This site poses a mixed chemical problem. Broad aromatic side chains offer grease to cover, arginines offer positive charge to answer, and glycine-containing loops expose backbone that can hydrogen-bond. A binder must cover the first without burying the other two unsatisfied.

The target is a nuclear transport factor 2 family protein from Streptomycetaceae; the sequence shown may be one domain of it. Every structure and every binding outcome here is a computed prediction, and nothing was measured.

Target sequence: MADQSLGAADRLDIIDTCRRMARCVDDRRWRELGELVAEEIELDYSDVSGRTPVRYTRAEYTKHSAALLANEPVTQHQVASHIVEGSGDRARCISQFQATHVLPGTNGDPVWALGGQYDMGLIKTDGRWQIRSIRATRRWTTGNWQVVVAGRTPVAATTGG

The binder is a 72-residue helical miniprotein, and its starting version is the first reference.

Starting binder sequence: SAELVEFAKESIYFTDGPNIKLSREEIDKLVDEAVADKGDDIDELVKAIKELFEEKGFKNALKNVLDYVAKQ

Here is the predicted structure of the unmutated complex.
Amino acid sequence: MADQSLGAADRLDIIDTCRRMARCVDDRRWRELGELVAEEIELDYSDVSGRTPVRYTRAEYTKHSAALLANEPVTQHQVASHIVEGSGDRARCISQFQATHVLPGTNGDPVWALGGQYDMGLIKTDGRWQIRSIRATRRWTTGNWQVVVAGRTPVAATTGG
Amino acid sequence: SAELVEFAKESIYFTDGPNIKLSREEIDKLVDEAVADKGDDIDELVKAIKELFEEKGFKNALKNVLDYVAKQ
């Protein structure tokens, strides 16, 4: 099992899992987001946020994600160009993303956006692929940073990025 | 005051940072040095930040800060 090449069905399931993560965030489907991640997940957003990598439980991850968007900006992730590597019950999925935040009522442009790359680690447990690590790197940013600041809770601003 | 200065620093990092290859620490130092002798005088802080951002070409961050203070 551990050294088997990934078949087509596994590759499709891995890509679907990574796509669904972004959609769950945009749609605020936190319970479903928790089903897509392993019991513990490592987040390395240091290139995007300037903060050190963090290991969360599933529950902590979904709570943190919700806090970042608590004042209900519109968010839209477009994720594409997936490359899957791996064997057996472990995989890596690299993708390109663009994420847009919109919050009307900010002074200035109501939009902030970034583009970059995800490097996700996945593990197959009981027949399901789940995300166990995410490393995000950024290539560009644009727009009004106030959109992001106004869109999150003060706790998320001091603890997460 | 302190909130304006922190917003200015973050605006550089999160809107111009990828294009100018400055670390968060380098950005903090640049802004802190530019405002070191201004105290809590908002007009002096804005003037110093604007001059720094114009000099360094932080175009997105400059727009962000000017929009931010315009509502103040």

On the target, the site combines strand residues Trp112 and Arg138 to Thr141, helix residues Ser46 to Ser49, Trp145, Gln146, Val149 and Arg152, and loops around Gly50, Gly108 and Gly143. The binder meets it mainly with helix 1, the loop that follows, and helix 4. Each variant below is compared with the reference of the moment, which changes only when a variant outranks it.

## Variant 1: F7L and T15A

Both mutations are on the binder. Phe7, in helix 1, lies against the target's Trp145 and Gln146. Thr15, in the loop after helix 1, uses its backbone to hydrogen-bond Thr141.

For this target, the pair is predicted to be unfavorable, and the reference stays. The model does not place the variant reliably, so its new contacts cannot be read. Leucine lacks phenylalanine's flat ring, which may suit Trp145 less well, but the two mutations are not separated.

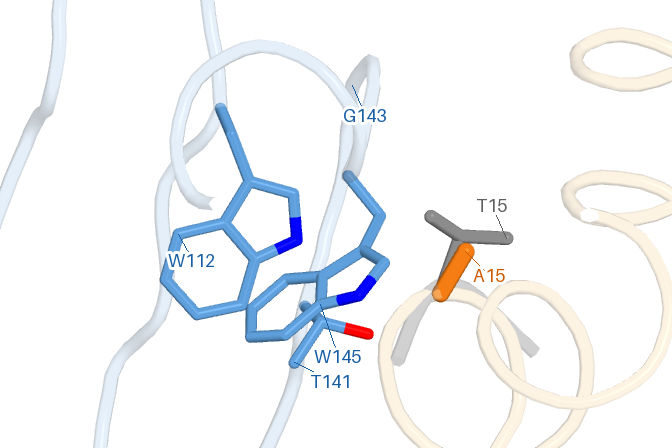
Binder mutation T15A, old side chain gray and new one orange, near target residues Trp112, Thr141, Gly143 and Trp145 in blue. These views use one predicted model apiece and draw its polar contacts as dashes; some don't hold up in repeat predictions, and the text doesn't count them.

## Variant 2: F7T, E10S and A70I

Phe7 is again against Trp145 and Gln146. One turn along helix 1, Glu10 hydrogen-bonds Trp145 through its side chain and also packs against it. Ala70, in helix 4, only grazes the target's Asn107.

Predicted binding to the target, given these three mutations, drops sharply. The reference stays, and no dependable placement emerges for the new residues. Threonine and serine are both small and uncharged, so the likely cost is lost aromatic surface and lost negative charge, in proportions the variant cannot reveal.

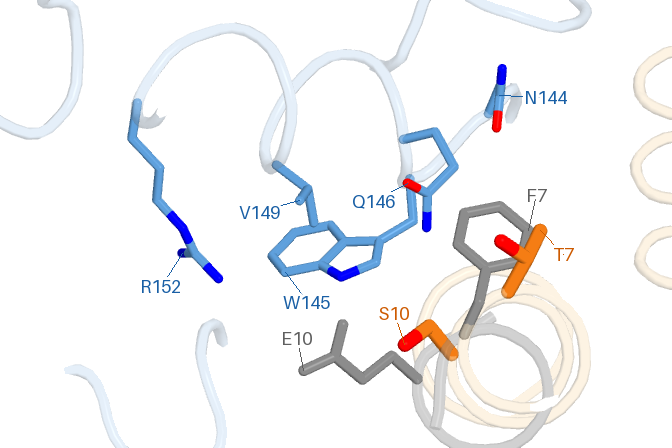
Binder mutations F7T and E10S near target residues Asn144, Trp145, Gln146, Val149 and Arg152.

## Variant 3: E10H and K71L

Glu10 makes the same contacts with Trp145. Lys71, near the end of helix 4, packs against Asn107 on the target.

The computed verdict on this variant is strongly destabilizing for binding, so the reference is unchanged. Its interface is too uncertain to interpret. Histidine keeps some polarity but not glutamate's full negative charge, a plausible loss beside a target rich in arginine; the part played by K71L stays unknown.

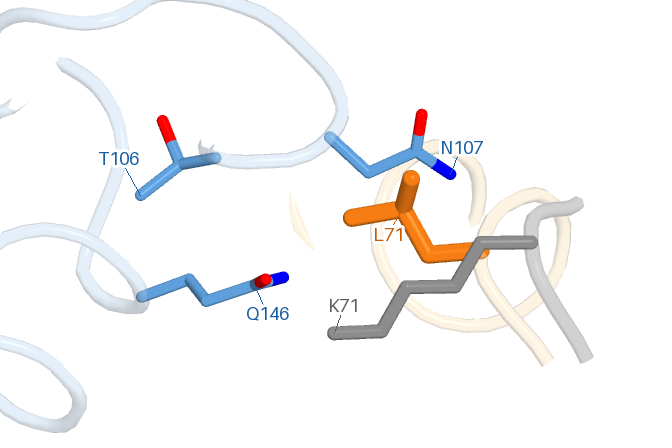
Binder mutation K71L, laid onto the earlier design's pose, near target residues Thr106, Asn107 and Gln146.

## Variant 4: Y13V, G17Y and I42E

Tyr13, in helix 1, hydrogen-bonds the backbone of Asp47 through its side chain and packs on Ser49, Gly50 and Arg138. Its own backbone also bonds to Arg138. Gly17, in the loop, just reaches Arg138, and Ile42, in helix 3, has no steady contact with the target.

Set against the reference, this variant is predicted to bind tighter, and it becomes the new reference, carrying Val13, Tyr17 and Glu42. Val13 keeps only Ser49 and the backbone bond to Arg138. Tyr17, by contrast, now packs on Arg138, Arg139 and Thr141, with backbone bonding to Thr141. Glu42 still touches nothing steadily. The new aromatic surface at 17 probably outweighs what position 13 gives up, though no single mutation is isolated.

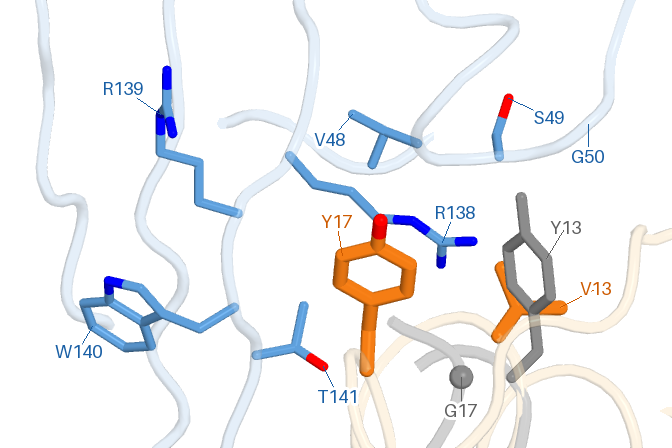
Binder mutations Y13V and G17Y near target residues Val48, Ser49, Gly50, Arg138, Arg139, Trp140 and Thr141.

## Variant 5: E10D

This is a single mutation. In the current reference, Glu10 hydrogen-bonds and packs on Trp145, and it also forms a salt bridge with the target's Arg152.

For the target, E10D is predicted to be strongly unfavorable, and Glu10 remains in the reference. The variant's pose is not trustworthy enough to list contacts. Aspartate has the same charge on a side chain one carbon shorter, so reach is the likely problem.

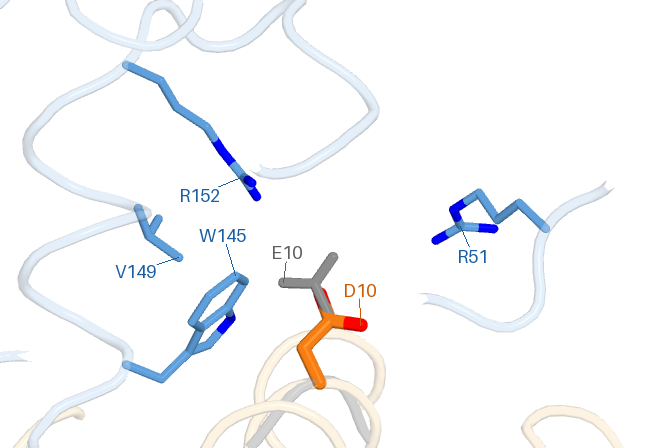
Binder mutation E10D, laid onto the earlier design's pose, near target residues Arg51, Trp145, Val149 and Arg152.

## Variant 6: R24V

Arg24, in helix 2, packs on Gly50 but sits close to Arg51, a like charge on the target.

Predicted binding to the target, given R24V, stays about level, so the reference keeps Arg24. Val24 still packs on Gly50 and the neighboring like charges are gone, but the salt bridge between the binder's Glu6 and Arg51 is lost as well. A small relief and a small loss may roughly cancel.

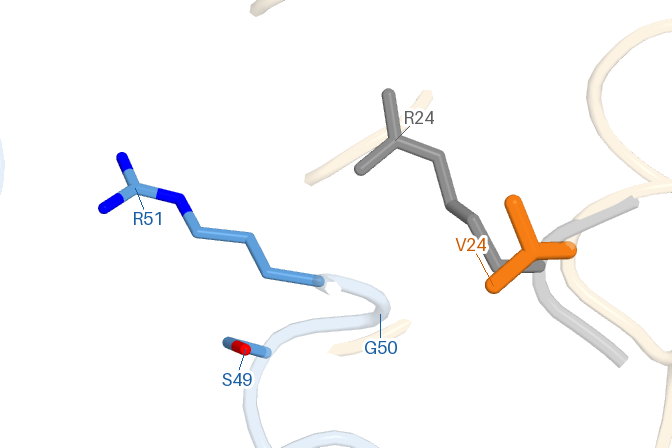
Binder mutation R24V near target residues Ser49, Gly50 and Arg51.

## Variant 7: S11V, F14L and N64D

Phe14, in helix 1, packs among Val48, Ser49, Trp112, Trp145 and Thr159, while its backbone bonds to Trp112 and Thr141. Asn64, in helix 4, hydrogen-bonds the backbone of Gly143 and Trp145 through its side chain and packs on Asn144. Ser11 lightly meets Trp145.

The predicted verdict is strongly destabilizing for binding, and the reference holds. The model gives no clear view of the altered interface. Leucine offers less surface than phenylalanine, and aspartate brings a charge where a neutral amide was, but the blame cannot be divided.

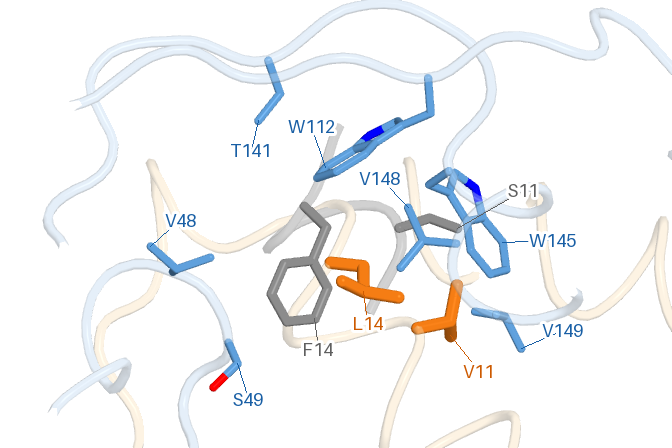
Binder mutations F14L and S11V near target residues Val48, Ser49, Trp112, Thr141, Trp145, Val148 and Val149.

## Variant 8: T15E and K63R

Thr15 bonds to Thr141 through its backbone and packs on Trp145. Lys63, in helix 4, has no steady contact with the target.

Next to the reference, this variant is predicted to bind far weaker, so neither mutation is carried forward. Its contacts remain unresolved. K63R preserves the charge at a position away from steady contact, so the larger, charged Glu15 beside Trp145 is the likelier source of trouble, though this is not proven.

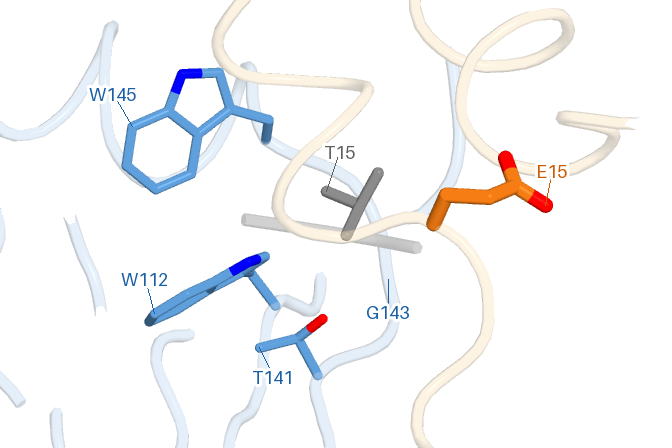
Binder mutation T15E, laid onto the earlier design's pose, near target residues Trp112, Thr141, Gly143 and Trp145.

## Variant 9: V13F and D67E

Val13 packs on Ser49 and bonds to Arg138 through its backbone. Asp67, in helix 4, bonds to Asn107 through its backbone and packs on Asn107 and Gly108.

For the target, this pair is predicted to be strongly favorable, and the reference now carries Phe13 and Glu67. Phe13 reaches Val48, Ser49, Gly50 and Arg138, while Glu67 repeats the contacts of Asp67. Elsewhere, Arg24 gains a hydrogen bond to the backbone of Ser49, but Glu6 loses its salt bridge with Arg51. The larger ring at 13 plausibly helps most, though D67E came with it.

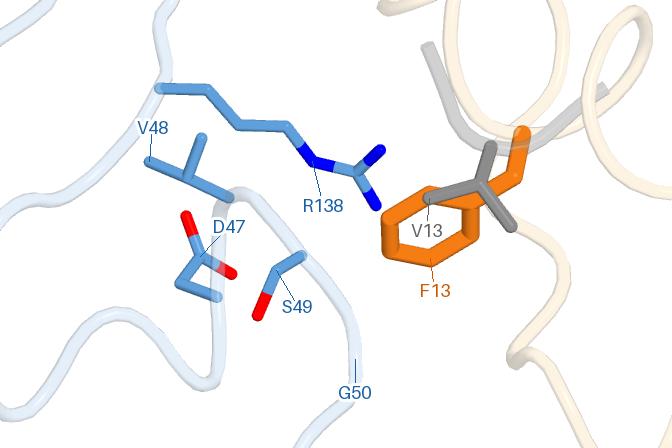
Binder mutation V13F near target residues Asp47, Val48, Ser49, Gly50 and Arg138.

## Variant 10: F13Y

This single mutation adds one hydroxyl to the ring of Phe13, which packs on Val48, Ser49, Gly50 and Arg138.

Predicted binding to the target, given F13Y, rises, and Tyr13 enters the reference. The packing is kept, and the side chain now hydrogen-bonds the backbone of Asp47 and Gly50. Because nothing else changed, the gain can be assigned to this mutation, most likely to those polar contacts.

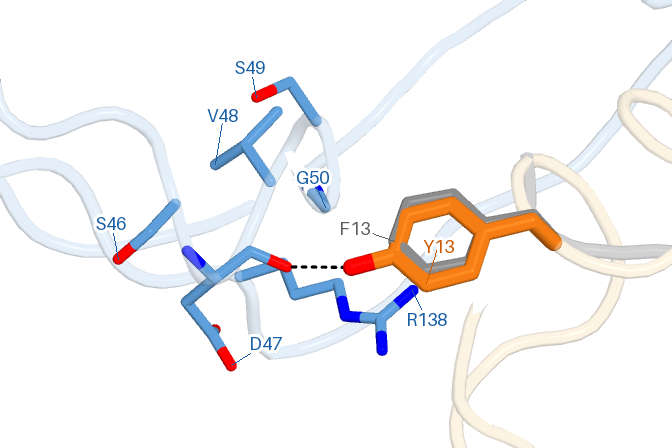
Binder mutation F13Y near target residues Ser46, Asp47, Val48, Ser49, Gly50 and Arg138.

## Variant 11: E10Q

Glu10 still hydrogen-bonds and packs on Trp145 and pairs with Arg152. Glutamine has nearly the same size and shape but no charge.

The computed verdict is strongly destabilizing for binding, and the reference keeps Glu10. The variant's placement is unclear. With length preserved, the missing negative charge opposite Arg152 is the likely reason.

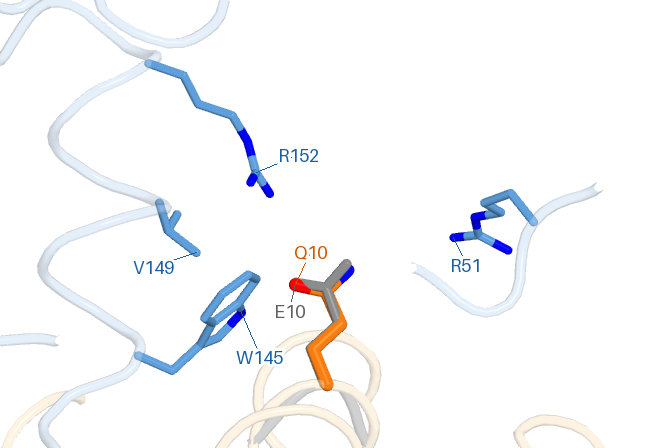
Binder mutation E10Q, laid onto the earlier design's pose, near target residues Arg51, Trp145, Val149 and Arg152.

## Variant 12: E67K

Glu67 bonds to Asn107 through its backbone and packs on Gly108. The mutation reverses its charge.

Compared with the reference, the variant is predicted to bind far weaker, and Glu67 stays. Lys67 still packs on Gly108, but the backbone bond to Asn107 disappears, as does the distant salt bridge between Glu10 and Arg152. Reversing the charge is probably harmful, yet these contacts do not fully explain so large a fall.

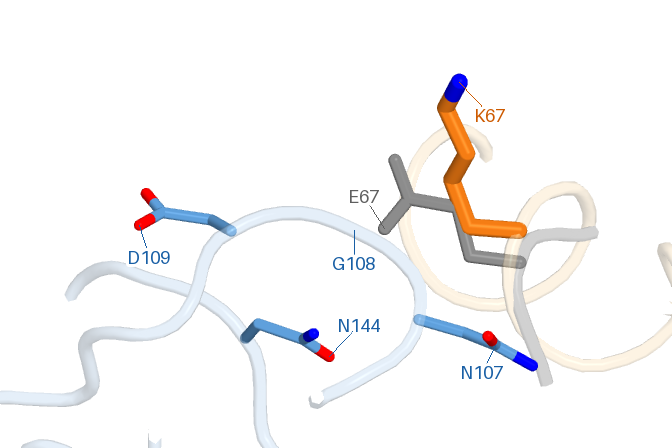
Binder mutation E67K near target residues Asn107, Gly108, Asp109 and Asn144.

## Variant 13: R24H, N64F and Y68H

Arg24 hydrogen-bonds the backbone of Ser49 and packs on Gly50, still near Arg51. Asn64 bonds to the backbone of Gly143 through its side chain and packs on Asn144. Tyr68, in helix 4, packs on Gln146.

For the target, the trio is predicted to be strongly unfavorable, and the reference is unchanged. No reliable set of contacts replaces the old one. Phe64 cannot make asparagine's side-chain hydrogen bond, one plausible cost among three changes.

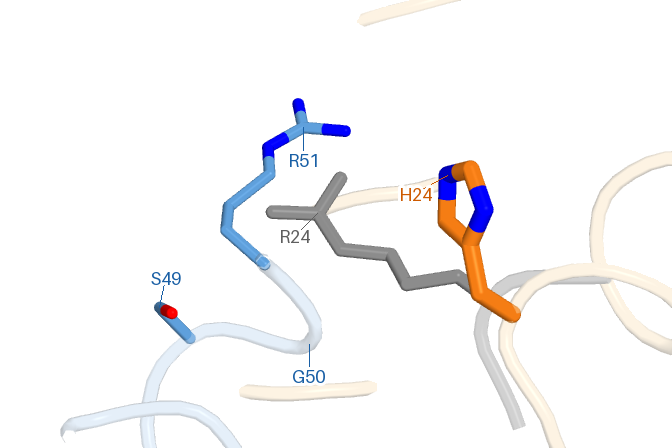
Binder mutation R24H, laid onto the earlier design's pose, near target residues Ser49, Gly50 and Arg51.

## Variant 14: F14M and K71V

Phe14 packs on Ser49 and Trp145, and its backbone bonds to Trp112 and Thr141. Lys71 packs on Asn107.

Predicted binding to the target, given both mutations, drops sharply, so the reference remains. Met14 keeps the backbone bonds and touches Val48, Trp112 and Trp145; Val71 still meets Asn107. Around them, Tyr13 loses its bond to Gly50, Asp16 its backbone bond to Thr141, and Tyr17 its packing on Thr141. Losing the ring at 14 may loosen its neighbors, but K71V is not excluded.

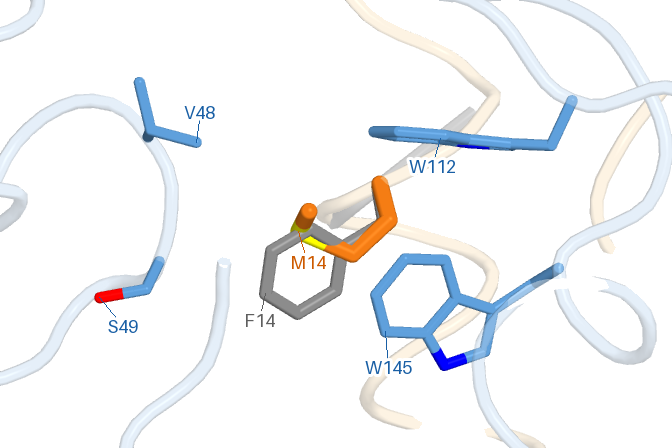
Binder mutation F14M near target residues Val48, Ser49, Trp112 and Trp145.

## Variant 15: Y17E

Tyr17 packs on Arg138, Arg139 and Thr141 and shares backbone hydrogen bonds with Thr141. Glutamate would put a negative charge beside two arginines.

The predicted verdict is strongly destabilizing for binding, and Tyr17 stays in the reference. The new residue has no dependable position. Charge attraction apparently does not make up for the lost aromatic surface.

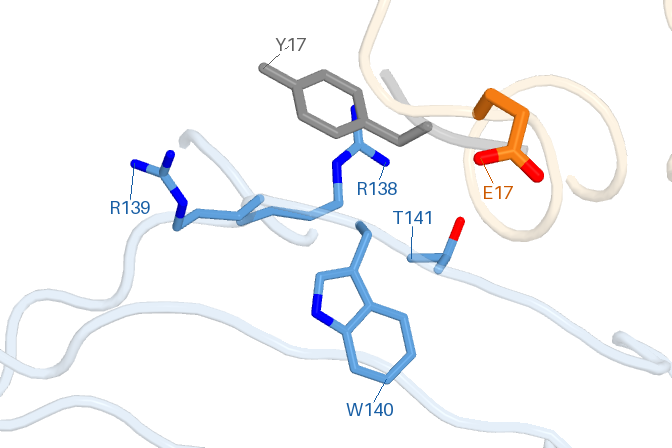
Binder mutation Y17E near target residues Arg138, Arg139, Trp140 and Thr141.

## Variant 16: S11N, Y13A and E67D

Tyr13 hydrogen-bonds the backbone of Asp47 and Gly50 and packs on Val48, Ser49, Gly50 and Arg138. Glu67 bonds to Asn107 through its backbone and packs on Gly108, while Ser11 brushes Trp145.

Against the reference, this variant is predicted to bind far weaker, and it is set aside. Its contacts cannot be read with confidence. Alanine removes both the ring and the hydroxyl at 13, the most evident loss, although the other two mutations may contribute.

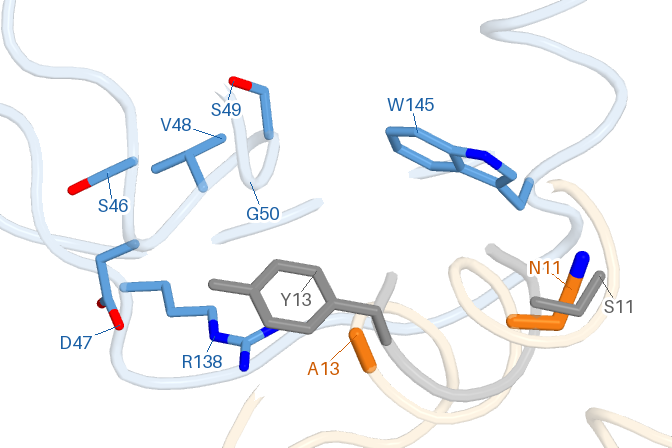
Binder mutations Y13A and S11N near target residues Ser46, Asp47, Val48, Ser49, Gly50, Arg138 and Trp145.

## The overall best

The best design is the one created by F13Y. It differs from the starting binder by G17Y, I42E and D67E, since position 13 has returned to tyrosine, and it is predicted to bind far better than that start.

Final binder sequence: SAELVEFAKESIYFTDYPNIKLSREEIDKLVDEAVADKGDDEDELVKAIKELFEEKGFKNALKNVLEYVAKQ

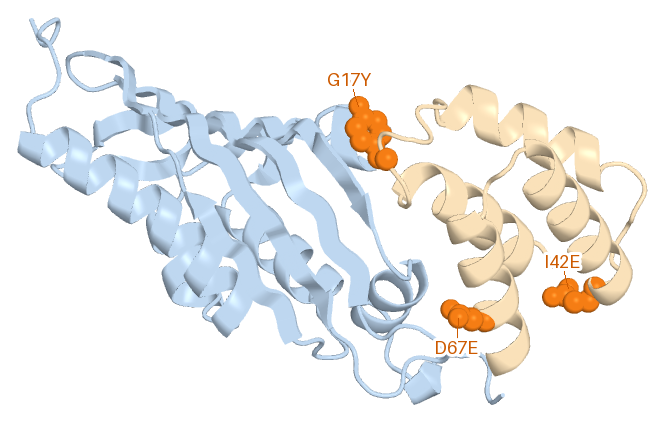
The whole final complex, target pale blue and binder pale orange, with side chains that differ from the start shown as orange spheres.

## What this target wants from a binder

The predictions favor a glutamate at position 10, facing Trp145 and Arg152. This is the firmest lesson: shortening it or removing its charge, each as a single mutation, is costly.

Position 13 favors a large aromatic side chain with a hydroxyl, to cover Ser49, Gly50 and Arg138 and bond to nearby backbone. The hydroxyl's benefit is isolated; the ring's rests on combined mutations. Position 17 favors tyrosine against Arg138 and Arg139, and glutamate there is a poor substitute.

Phenylalanine looks preferable at 7 and 14, near the tryptophans, and asparagine at 64, near Gly143, but these positions changed only in company. At 67, an acidic residue is a better choice than lysine; whether glutamate beats aspartate is unresolved. Position 24 is more forgiving, since valine does about as well as arginine.

What to avoid is trimming the aromatic residues, neutralizing Glu10, or assuming that a negative charge helps wherever an arginine is near.